Reshaping an antibody Fv against a CARD domain-containing protein

A methionine begins the chain of this target, a CARD domain-containing protein, and loops from both halves of the starting antibody gather around it. Every structure and binding outcome here is a prediction drawn from a modelled interface, with nothing measured.

Target: MADKILKDRRRLFVSSVSPGTLSSLLDELLDKKVLNQEEMERVRCENATTMDKARALIDSIIRKGPQACQILIAFICAEDSFLAEKLELSGPPSGSQLNTDSEAAPLPAPGGGHHGRHSGQL

Starting design: VH: EVQLVQSGAEVKKPGSSVKVSCKASGGTFRNYLHSWVRQAPGQGLEWMGAIFPKYDEINYAQKFQGRVTITADESTSTAYMELSSLRSEDTAVYYCARTRLVWLVFDYWGQGTLVTVSS VL: NFMLTQPHSVSESPGKTVTISCTRSSGSIRLYAVQWYQQRPGSAPTTVIYEGNKRPSGVPDRFSGSIDSSSNSASLTISGLKTEDEADYYCQSGELYPLLIIFGGGTKLTVL

Structure prediction before any mutation:
């Protein structure tokens, strides 16, 4: 399921991810051993633009299978809540409401902010 | 406005089967996971399985594998759960629930269907 | 598979604050969102917290959720307790590969 979700959102991820978020995702994926050092270096060093790095990253994660895809989704939601909402990975239910109250819905706050803890913290 | 309306209560004998329906309105049926959750009297919530029409995926909880069949009819926006070889322990309220990806949030619940299995 | 462990019951007085814990047995709780459901007798569950700390429309802001990575647990906190908060509370989480959805055993909240 997670691989199908990332495939559906691939184009929008590539066009929307910032260089800062991409760098943070690479660091976390390396720390959790989803990527090894060579794979991370290939994404970072063999691609000139942020968009090309993003393509290389998401395609590598998709090839690794659904479990790797779920981890990338979790890191996107932790590192960049605006990107996560744009990709429809988080936020209120689309096209529905749990009651009839008129809502100026506040932006969802990330739980405890960014989880920028060092290696093994996820 | 999203609404999930389930079929009515049923009384069944041991060894028979039950099929509960869940009609969804007010949303895009194929874009959501449709889960079935049961609750025996005085007990907790127990996920049985789900169907996701968009991805053609059906998943069952291991406990119910082989006895539960979950199906969907997109033309009527209706999900179905069939539980076979009923036992007295299967007496429960059966809920359908719309489940939102990615985080598997149950954002809407049906009213529940009481299934009583007695001899 | 993983388990979610909740206390069987908690109680507190009106106007006070209660916290209900939900501990995940395996896999990092940060990688998998936790939801909280309220269920009153004879009714279907309703969502009070989703994605760890978010409230659906219509849920009072005295309901809050949090995650503690060091104990691998989630918490539901209800401040300013009202008698209408007396209900069963379930935490829930899941995984997308394989697709697996798990509820906690439930916590009965009594408002004394």
């Amino acid at each position: 399921m997670a691989d199908k979700i990332l495939k559906d959102r691939r184009r929008l991820f590539v066009s929307s991810v910032s260089p800062g978020t991409l760098s943070s995702l690479l660091d976390e994926l390396l720390d959790k051993k989803v990527l090894n050092q060579e794979e991370m270096e290939r994404v970072r060093c063999e691609n000139a633009t942020t968009m090309d790095k993003a393509r290389a990253l998401i395609d590598s994660i998709i090839r690794k299978g659904p479990q790797a895809c779920q981890i990338l989704i979790a890191f996107i939601c932790a590192e960049d809540s605006f990107l996560a909402e744009k990709l429809e990975l988080s936020g209120p239910p689309s096209g529905s409401q749990l009651n009839t109250d008129s809502e100026a819905a506040p932006l969802p706050a990330p739980g405890g902010g960014h989880h920028g803890r060092h290696s093994g913290q996820l | 406005e999203v609404q999930l309306v389930q079929s009515g209560a049923e009384v069944k004998k041991p060894g028979s089967s039950v099929k509960v329906s869940c009609k969804a309105s007010g949303g895009t049926f194929r874009n959501y996971l449709h889960s079935w959750v049961r609750q025996a009297p005085g007990q907790g919530l127990e996920w049985m399985g789900a169907i996701f029409p968009k991805y053609d995926e059906i998943n069952y909880a291991q406990k119910f594998q082989g006895r539960v069949t979950i199906t969907a009819d997109e033309s009527t926006s209706t999900a179905y759960m069939e539980l076979s070889s009923l036992r007295s322990e299967d007496t429960a309220v059966y809920y359908c629930a719309r489940t939102r990806l990615v985080w598997l949030v149950f954002d809407y619940w049906g009213q529940g269907t009481l299934v009583t299995v007695s001899s | 598979n993983f388990m979610l462990t909740q206390p069987h019951s908690v109680s507190e007085s009106p106007g006070k604050t209660v916290t209900i814990s939900c501990t995940r047995s395996s896999g990092s709780i940060r990688l998998y969102a936790v939801q909280w459901y309220q269920q009153r007798p004879g009714s279907a569950p309703t969502t009070v917290i989703y994605e760890g700390n978010k409230r659906p429309s219509g849920v009072p802001d005295r309901f809050s959720g949090s995650i503690d990575s060091s104990s691998n647990s989630a918490s539901l906190t209800i401040s300013g307790l009202k008698t209408e908060d007396e209900a069963d509370y379930y935490c829930q989480s899941g995984e997308l590969y394989p697709l697996l959805i798990i509820f906690g055993g439930g916590t009965k909240l009594t408002v004394l």

Numbering runs sequentially along each chain and follows no antibody scheme. Binder residues carry VH or VL, and all others belong to the target. At the start, CDR-H2 meets Met1, Lys4 and Asp8, CDR-H3 reaches Ile5, Ile73 and Cys77, and VL extends over Gln70, Phe75 and the loop around Gly91. Each design is compared with the baseline, the best design so far.

The interaction made by the VL N53Y variant is predicted to keep the strength of the baseline. This CDR-L2 asparagine has no stable partner, whereas tyrosine rests against Leu107. The pose shifts, however, bringing VL Arg30 near the similarly charged Lys32 and costing VH Tyr55 its backbone hydrogen bond to Lys4. These effects may cancel, and the change is dropped.

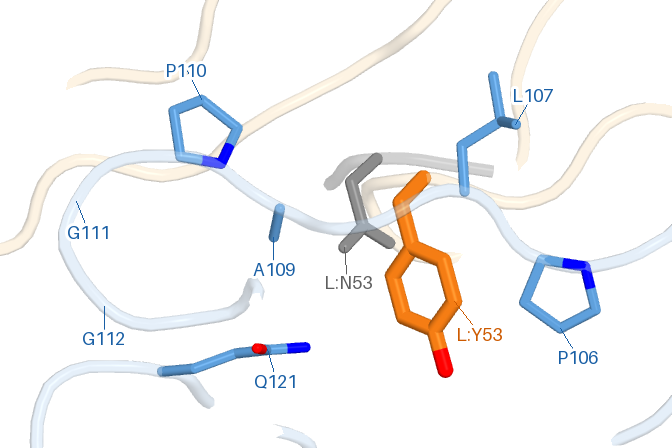
VL N53Y near Pro106, Leu107 and Gln121, with the old side chain gray, the new one orange and target residues blue. Dashes in these pictures mark polar contacts in a single prediction; a bond that most other predictions lack is treated as absent in the text.

Variant VH Y55K/VL E95T is predicted to be strongly affinity-lowering. In CDR-H2, VH Tyr55 lies against Met1, Lys4 and Asp8 and hydrogen-bonds to the latter two, while VL Glu95 in CDR-L3 only grazes Gln70. The variant cannot be placed reliably, so its contacts are unknown. Losing the tyrosine seems the likelier cause, but the changes are not tested separately. Neither is kept.

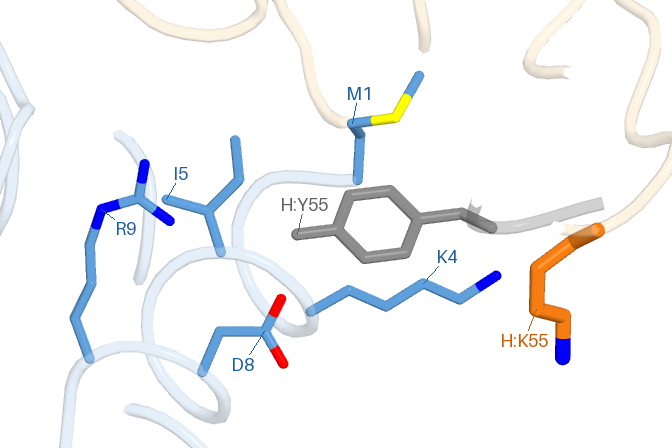
VH Y55K, laid onto the earlier design's pose, with Met1, Lys4, Ile5 and Asp8.

With VH F52V, the binder is expected to grip the target better. Both side chains touch Met1 from CDR-H2. With the smaller valine, VH Leu33 also reaches Met1, while VH Glu57 and VH Leu101 release it and VH Arg100 leaves Pro93. Less bulk may let the loops settle more comfortably, though the contacts alone do not show why. This becomes the baseline.

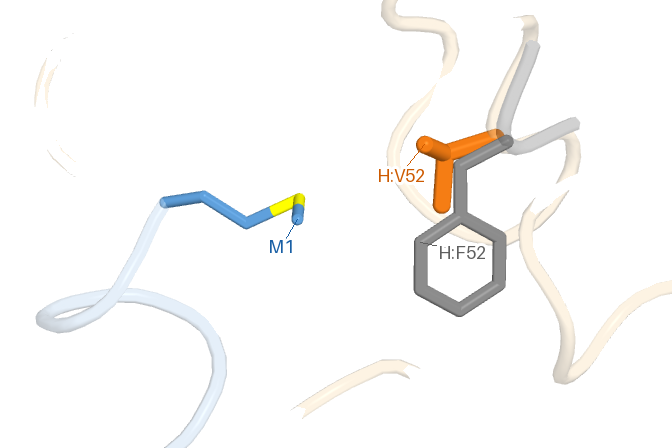
VH F52V beside Met1.

For VH W103L, the computed effect on binding is neutral. The CDR-H3 tryptophan covers Ile73, Ala74 and Cys77 and hydrogen-bonds to the Leu89 backbone, whereas leucine touches Gly91. In the shifted pose, VL Leu96 loses contact with Met1 and Ala2, but VL Leu31 meets Phe75 and VL Tyr97 gains a backbone hydrogen bond to Gln70, which may compensate. Tryptophan stays.

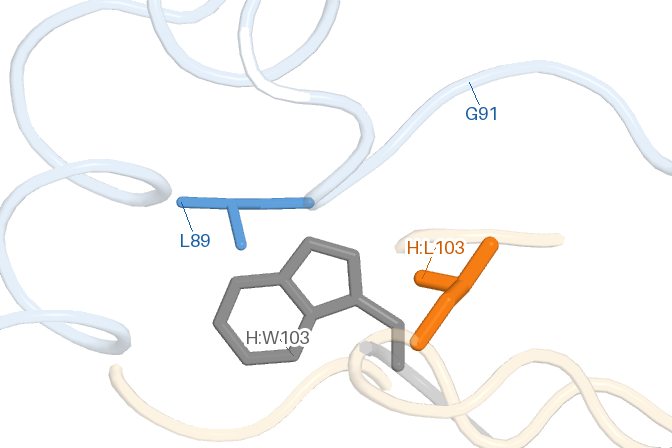
VH W103L near Leu89 and Gly91, with the old binder laid onto the new pose.

In the model, VH H34R appears to boost binding. Neither histidine nor arginine holds a lasting target contact from this CDR-H1 position, so the effect is probably indirect. As the pose adjusts, VH Leu101 meets Ile5, the backbones of VL Leu96 and Ala2 form a hydrogen bond, and VH Leu33 leaves Met1. The change joins the baseline.

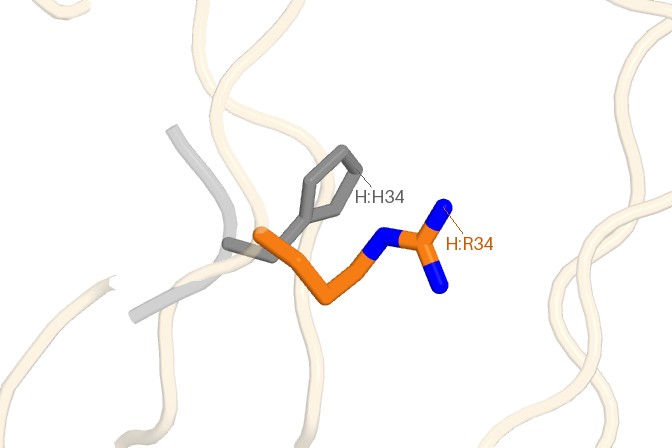
VH H34R, with no target residue close enough to be drawn.

The binder is next modified through VL L31Y/E51M, and its predicted affinity rises. In CDR-L1, VL Leu31 only brushes the helix around Ala74, whereas tyrosine lies across Ala74, Phe75 and Ala78 and hydrogen-bonds to Glu28. In CDR-L2, the glutamate's hydrogen bond to Ser90 gives way to methionine packing against Ala84 and Glu85. Fuller coverage of these helical surfaces may explain the gain, but the pose is different and neither change can take sole credit. Both enter the baseline.

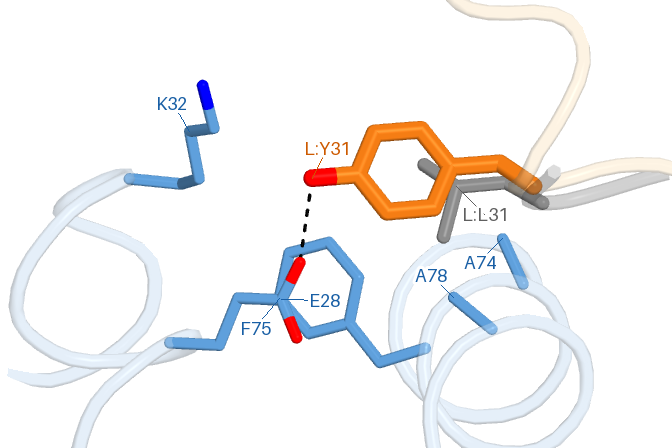
VL L31Y near Glu28, Ala74, Phe75 and Ala78, with the old binder laid onto the new pose.

The modelled interaction of the VH R100G variant loses a great deal of strength against the baseline. This CDR-H3 arginine lies against Glu88 and Pro93 and hydrogen-bonds to the Gly91 backbone. Glycine keeps no stable contact, and the binder adopts another pose. Removing the side chain probably takes away an anchor and may also loosen the loop. Arginine stays.

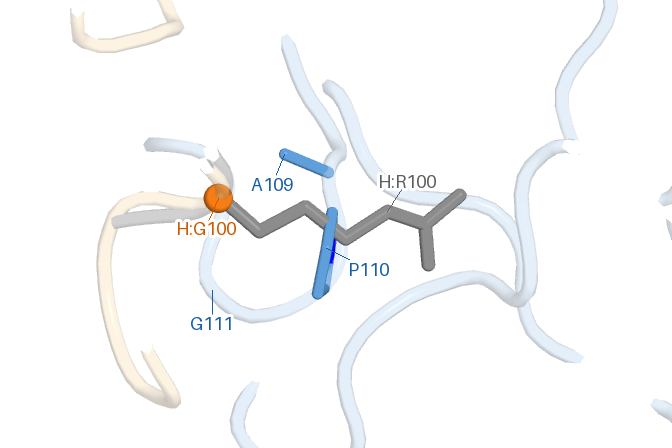
VH R100G near Ala109, Pro110 and Gly111, with the old binder laid onto the new pose.

Variant VL Y50K is computed to be affinity-lowering. Although it belongs to the framework, the tyrosine hydrogen-bonds to Glu85 and rests on Pro92 and Pro93. Lysine might seem a natural match for Glu85, yet it finds no steady partner in the resulting, different pose. Aromatic rings often sit well against prolines, which may be what is missed. The change is dropped.

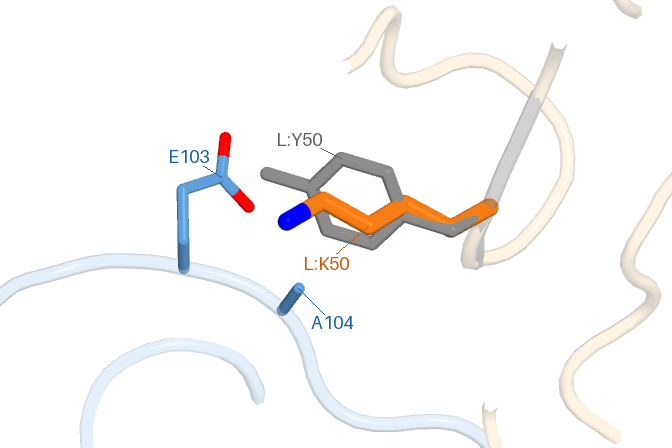
VL Y50K near Glu103 and Ala104, with the old binder laid onto the new pose.

With VL R30F/P56S, the binder is predicted to grip the target far worse. VL Arg30 in CDR-L1 forms salt bridges with Glu28 and Glu79, while phenylalanine offers only packing against Phe75 and Ala78. VL Pro56 in CDR-L2 touches Pro93 and Ser94, while serine meets Leu98 in a different pose. Lost charge pairing and lost proline rigidity could both contribute. Neither change is kept.

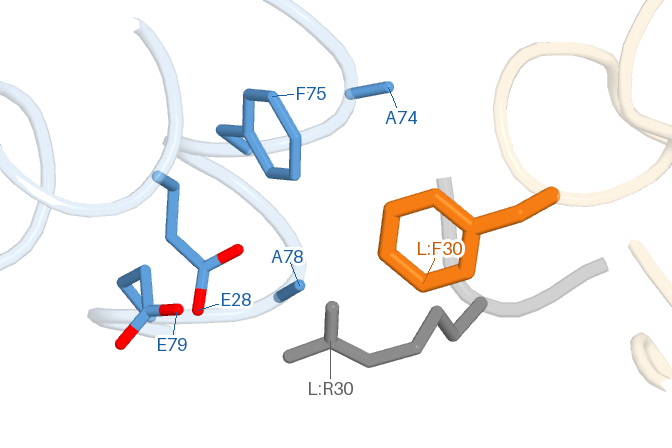
VL R30F with Glu28, Phe75, Ala78 and Glu79.

When VL Y31F is evaluated for its effect on binding, the prediction is neutral. The ring still covers Ala74, Phe75 and Ala78, but the hydrogen bond to Glu28 disappears, as does the salt bridge from VL Arg30 to that residue. This suggests that the Glu28 contacts are dispensable while the ring remains. The baseline keeps tyrosine.

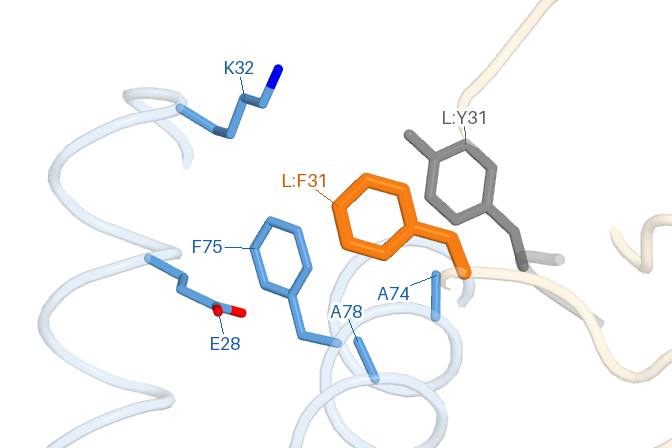
VL Y31F with Glu28, Ala74, Phe75 and Ala78.

In the model, VH L33M appears to be neutral. This CDR-H1 leucine is back against Met1 in the current baseline, and methionine supplies a similar nonpolar contact. VH Glu57 gains packing against Lys4, while VH Val52 leaves Met1 and VL Thr46 leaves Gln97. The exchange seems roughly even, and leucine stays.

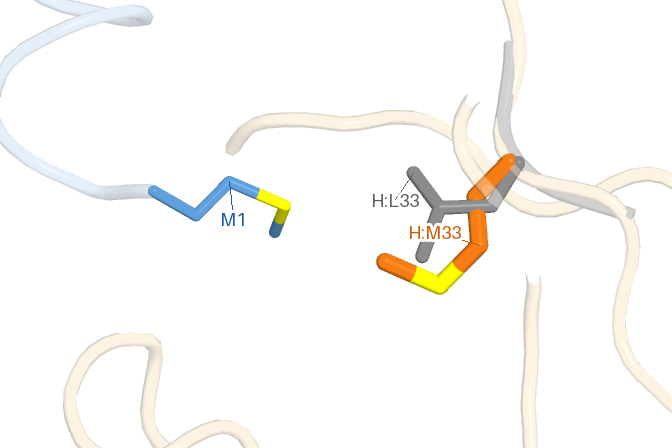
VH L33M beside Met1, with the old binder laid onto the new pose.

The binder is modified through VH W103Y/VL Y97V, and its predicted affinity falls. VH Trp103 now spans Ile73, Cys77, Ala84 and Glu88, with hydrogen bonds to the Ala84 backbone and from its own backbone to Glu88. Tyrosine keeps only the packing against Glu88. In CDR-L3, VL Val97 retains the Pro66 contact and trades Gln67 for Gln70, where it adds a backbone hydrogen bond. The reduced reach of CDR-H3 is a plausible cause, though the pair leaves this unresolved. Both changes are dropped.

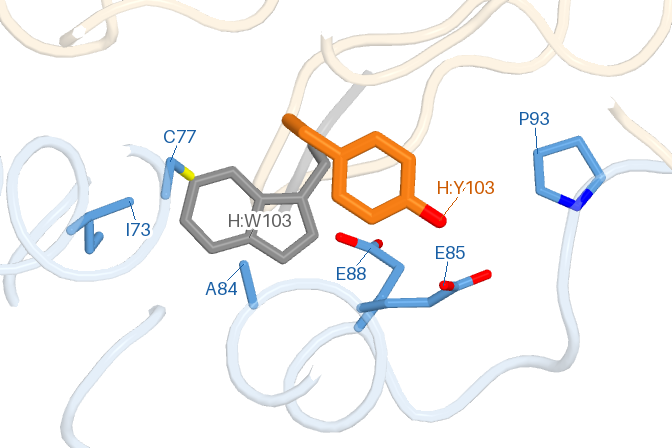
VH W103Y with Ile73, Cys77, Ala84 and Glu88.

The interaction made by the VH L33I variant is expected to match the baseline in strength. Isoleucine touches Met1 as leucine does, while VH Glu57 gains a hydrogen bond to the Met1 backbone and VL Thr46 loses Gln97. As with methionine, the exact shape of this nonpolar side chain seems to matter little. The baseline is unchanged.

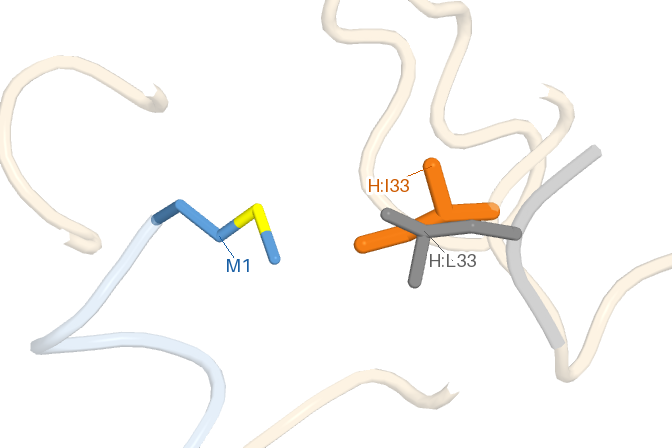
VH L33I beside Met1.

Variant VH L101K is predicted to lower affinity sharply. The backbone of this CDR-H3 leucine hydrogen-bonds to Glu88. Lysine instead engages Glu103 through a salt bridge, packing and a backbone hydrogen bond, with the binder in a different pose. An attractive new charge pair apparently cannot repay the loss of the earlier arrangement. Leucine stays.

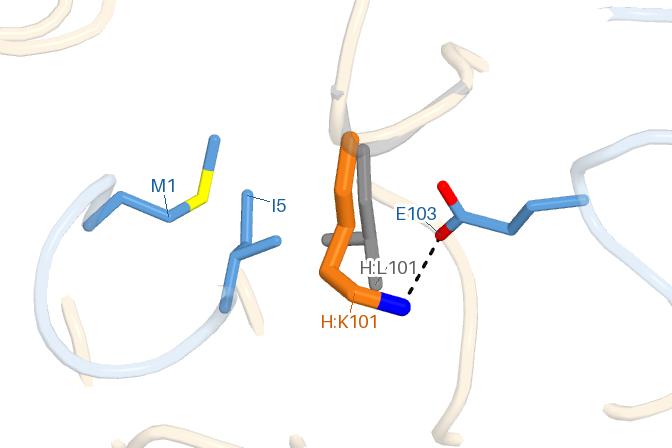
VH L101K near Met1, Ile5 and Glu103, with the old binder laid onto the new pose.

With VH W103R, the modelled grip on the target is far worse. Arginine touches Cys77, Leu89 and Ser90 but gives up the tryptophan's contacts with Ile73, Ala84 and Glu88. VH Arg100 and VH Leu101 also let go of Glu88. A flexible, charged side chain probably suits this largely nonpolar patch poorly, and the change is dropped.

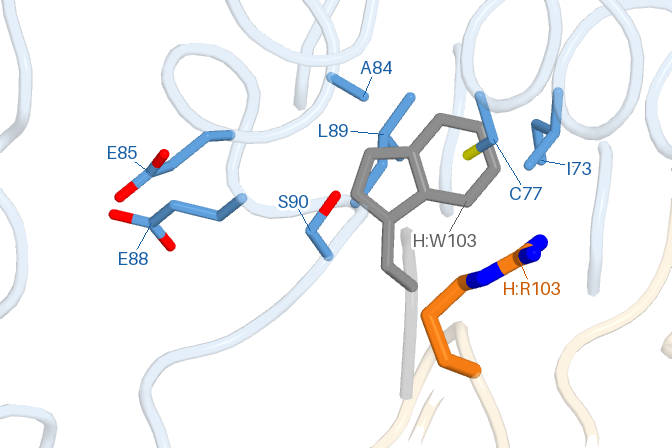
VH W103R with Ile73, Cys77, Ala84, Glu88, Leu89 and Ser90.

The best design overall carries VH H34R/F52V and VL L31Y/E51M. It is predicted to bind far better than the start, and its interface is modelled with confidence.

Final design: VH: EVQLVQSGAEVKKPGSSVKVSCKASGGTFRNYLRSWVRQAPGQGLEWMGAIVPKYDEINYAQKFQGRVTITADESTSTAYMELSSLRSEDTAVYYCARTRLVWLVFDYWGQGTLVTVSS VL: NFMLTQPHSVSESPGKTVTISCTRSSGSIRYYAVQWYQQRPGSAPTTVIYMGNKRPSGVPDRFSGSIDSSSNSASLTISGLKTEDEADYYCQSGELYPLLIIFGGGTKLTVL

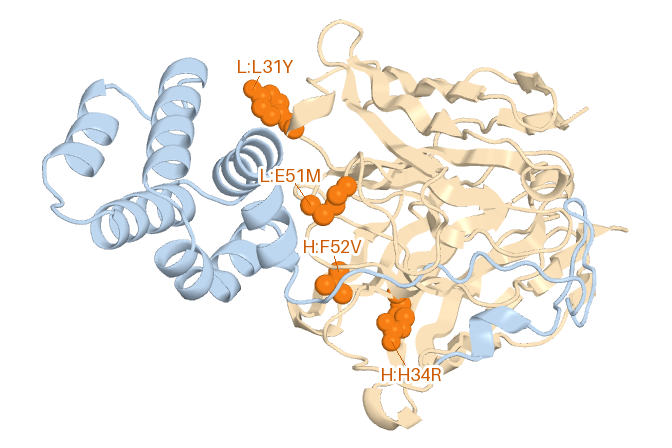
The final complex, with the target pale blue, the binder pale orange and side chains that differ from the start as orange spheres.

The predictions favor a binder that surrounds Met1 with nonpolar side chains of moderate size: valine over phenylalanine at VH 52, and leucine, isoleucine or methionine at VH 33. Beside them, VH Tyr55 lies along the first helix, while VH Lys54 and VH Glu57 pair with Asp8 and Lys4. Arginine is favored at VH 34, apparently for indirect reasons.

In CDR-H3, they favor VH Arg100 against the Gly91 to Pro93 loop, backbone hydrogen bonds to Glu88, and VH Trp103 over Ile73, Cys77 and Ala84. Leucine is tolerated at VH 103 in an earlier pose but is untested in the final one. On VL, the favored arrangement combines Arg30 near the target's Glu79, tyrosine or phenylalanine at VL 31 over Ala74, Phe75 and Ala78, VL Tyr50 against Pro92 and Pro93, and VL Met51 beside Ala84.

The predictions argue against glycine at VH 100 and against lysine at VH 101 or VL 50, or arginine at VH 103, even with acidic target residues nearby. Replacing VH Tyr55 or VL Arg30 also looks risky, although that evidence comes only from paired changes.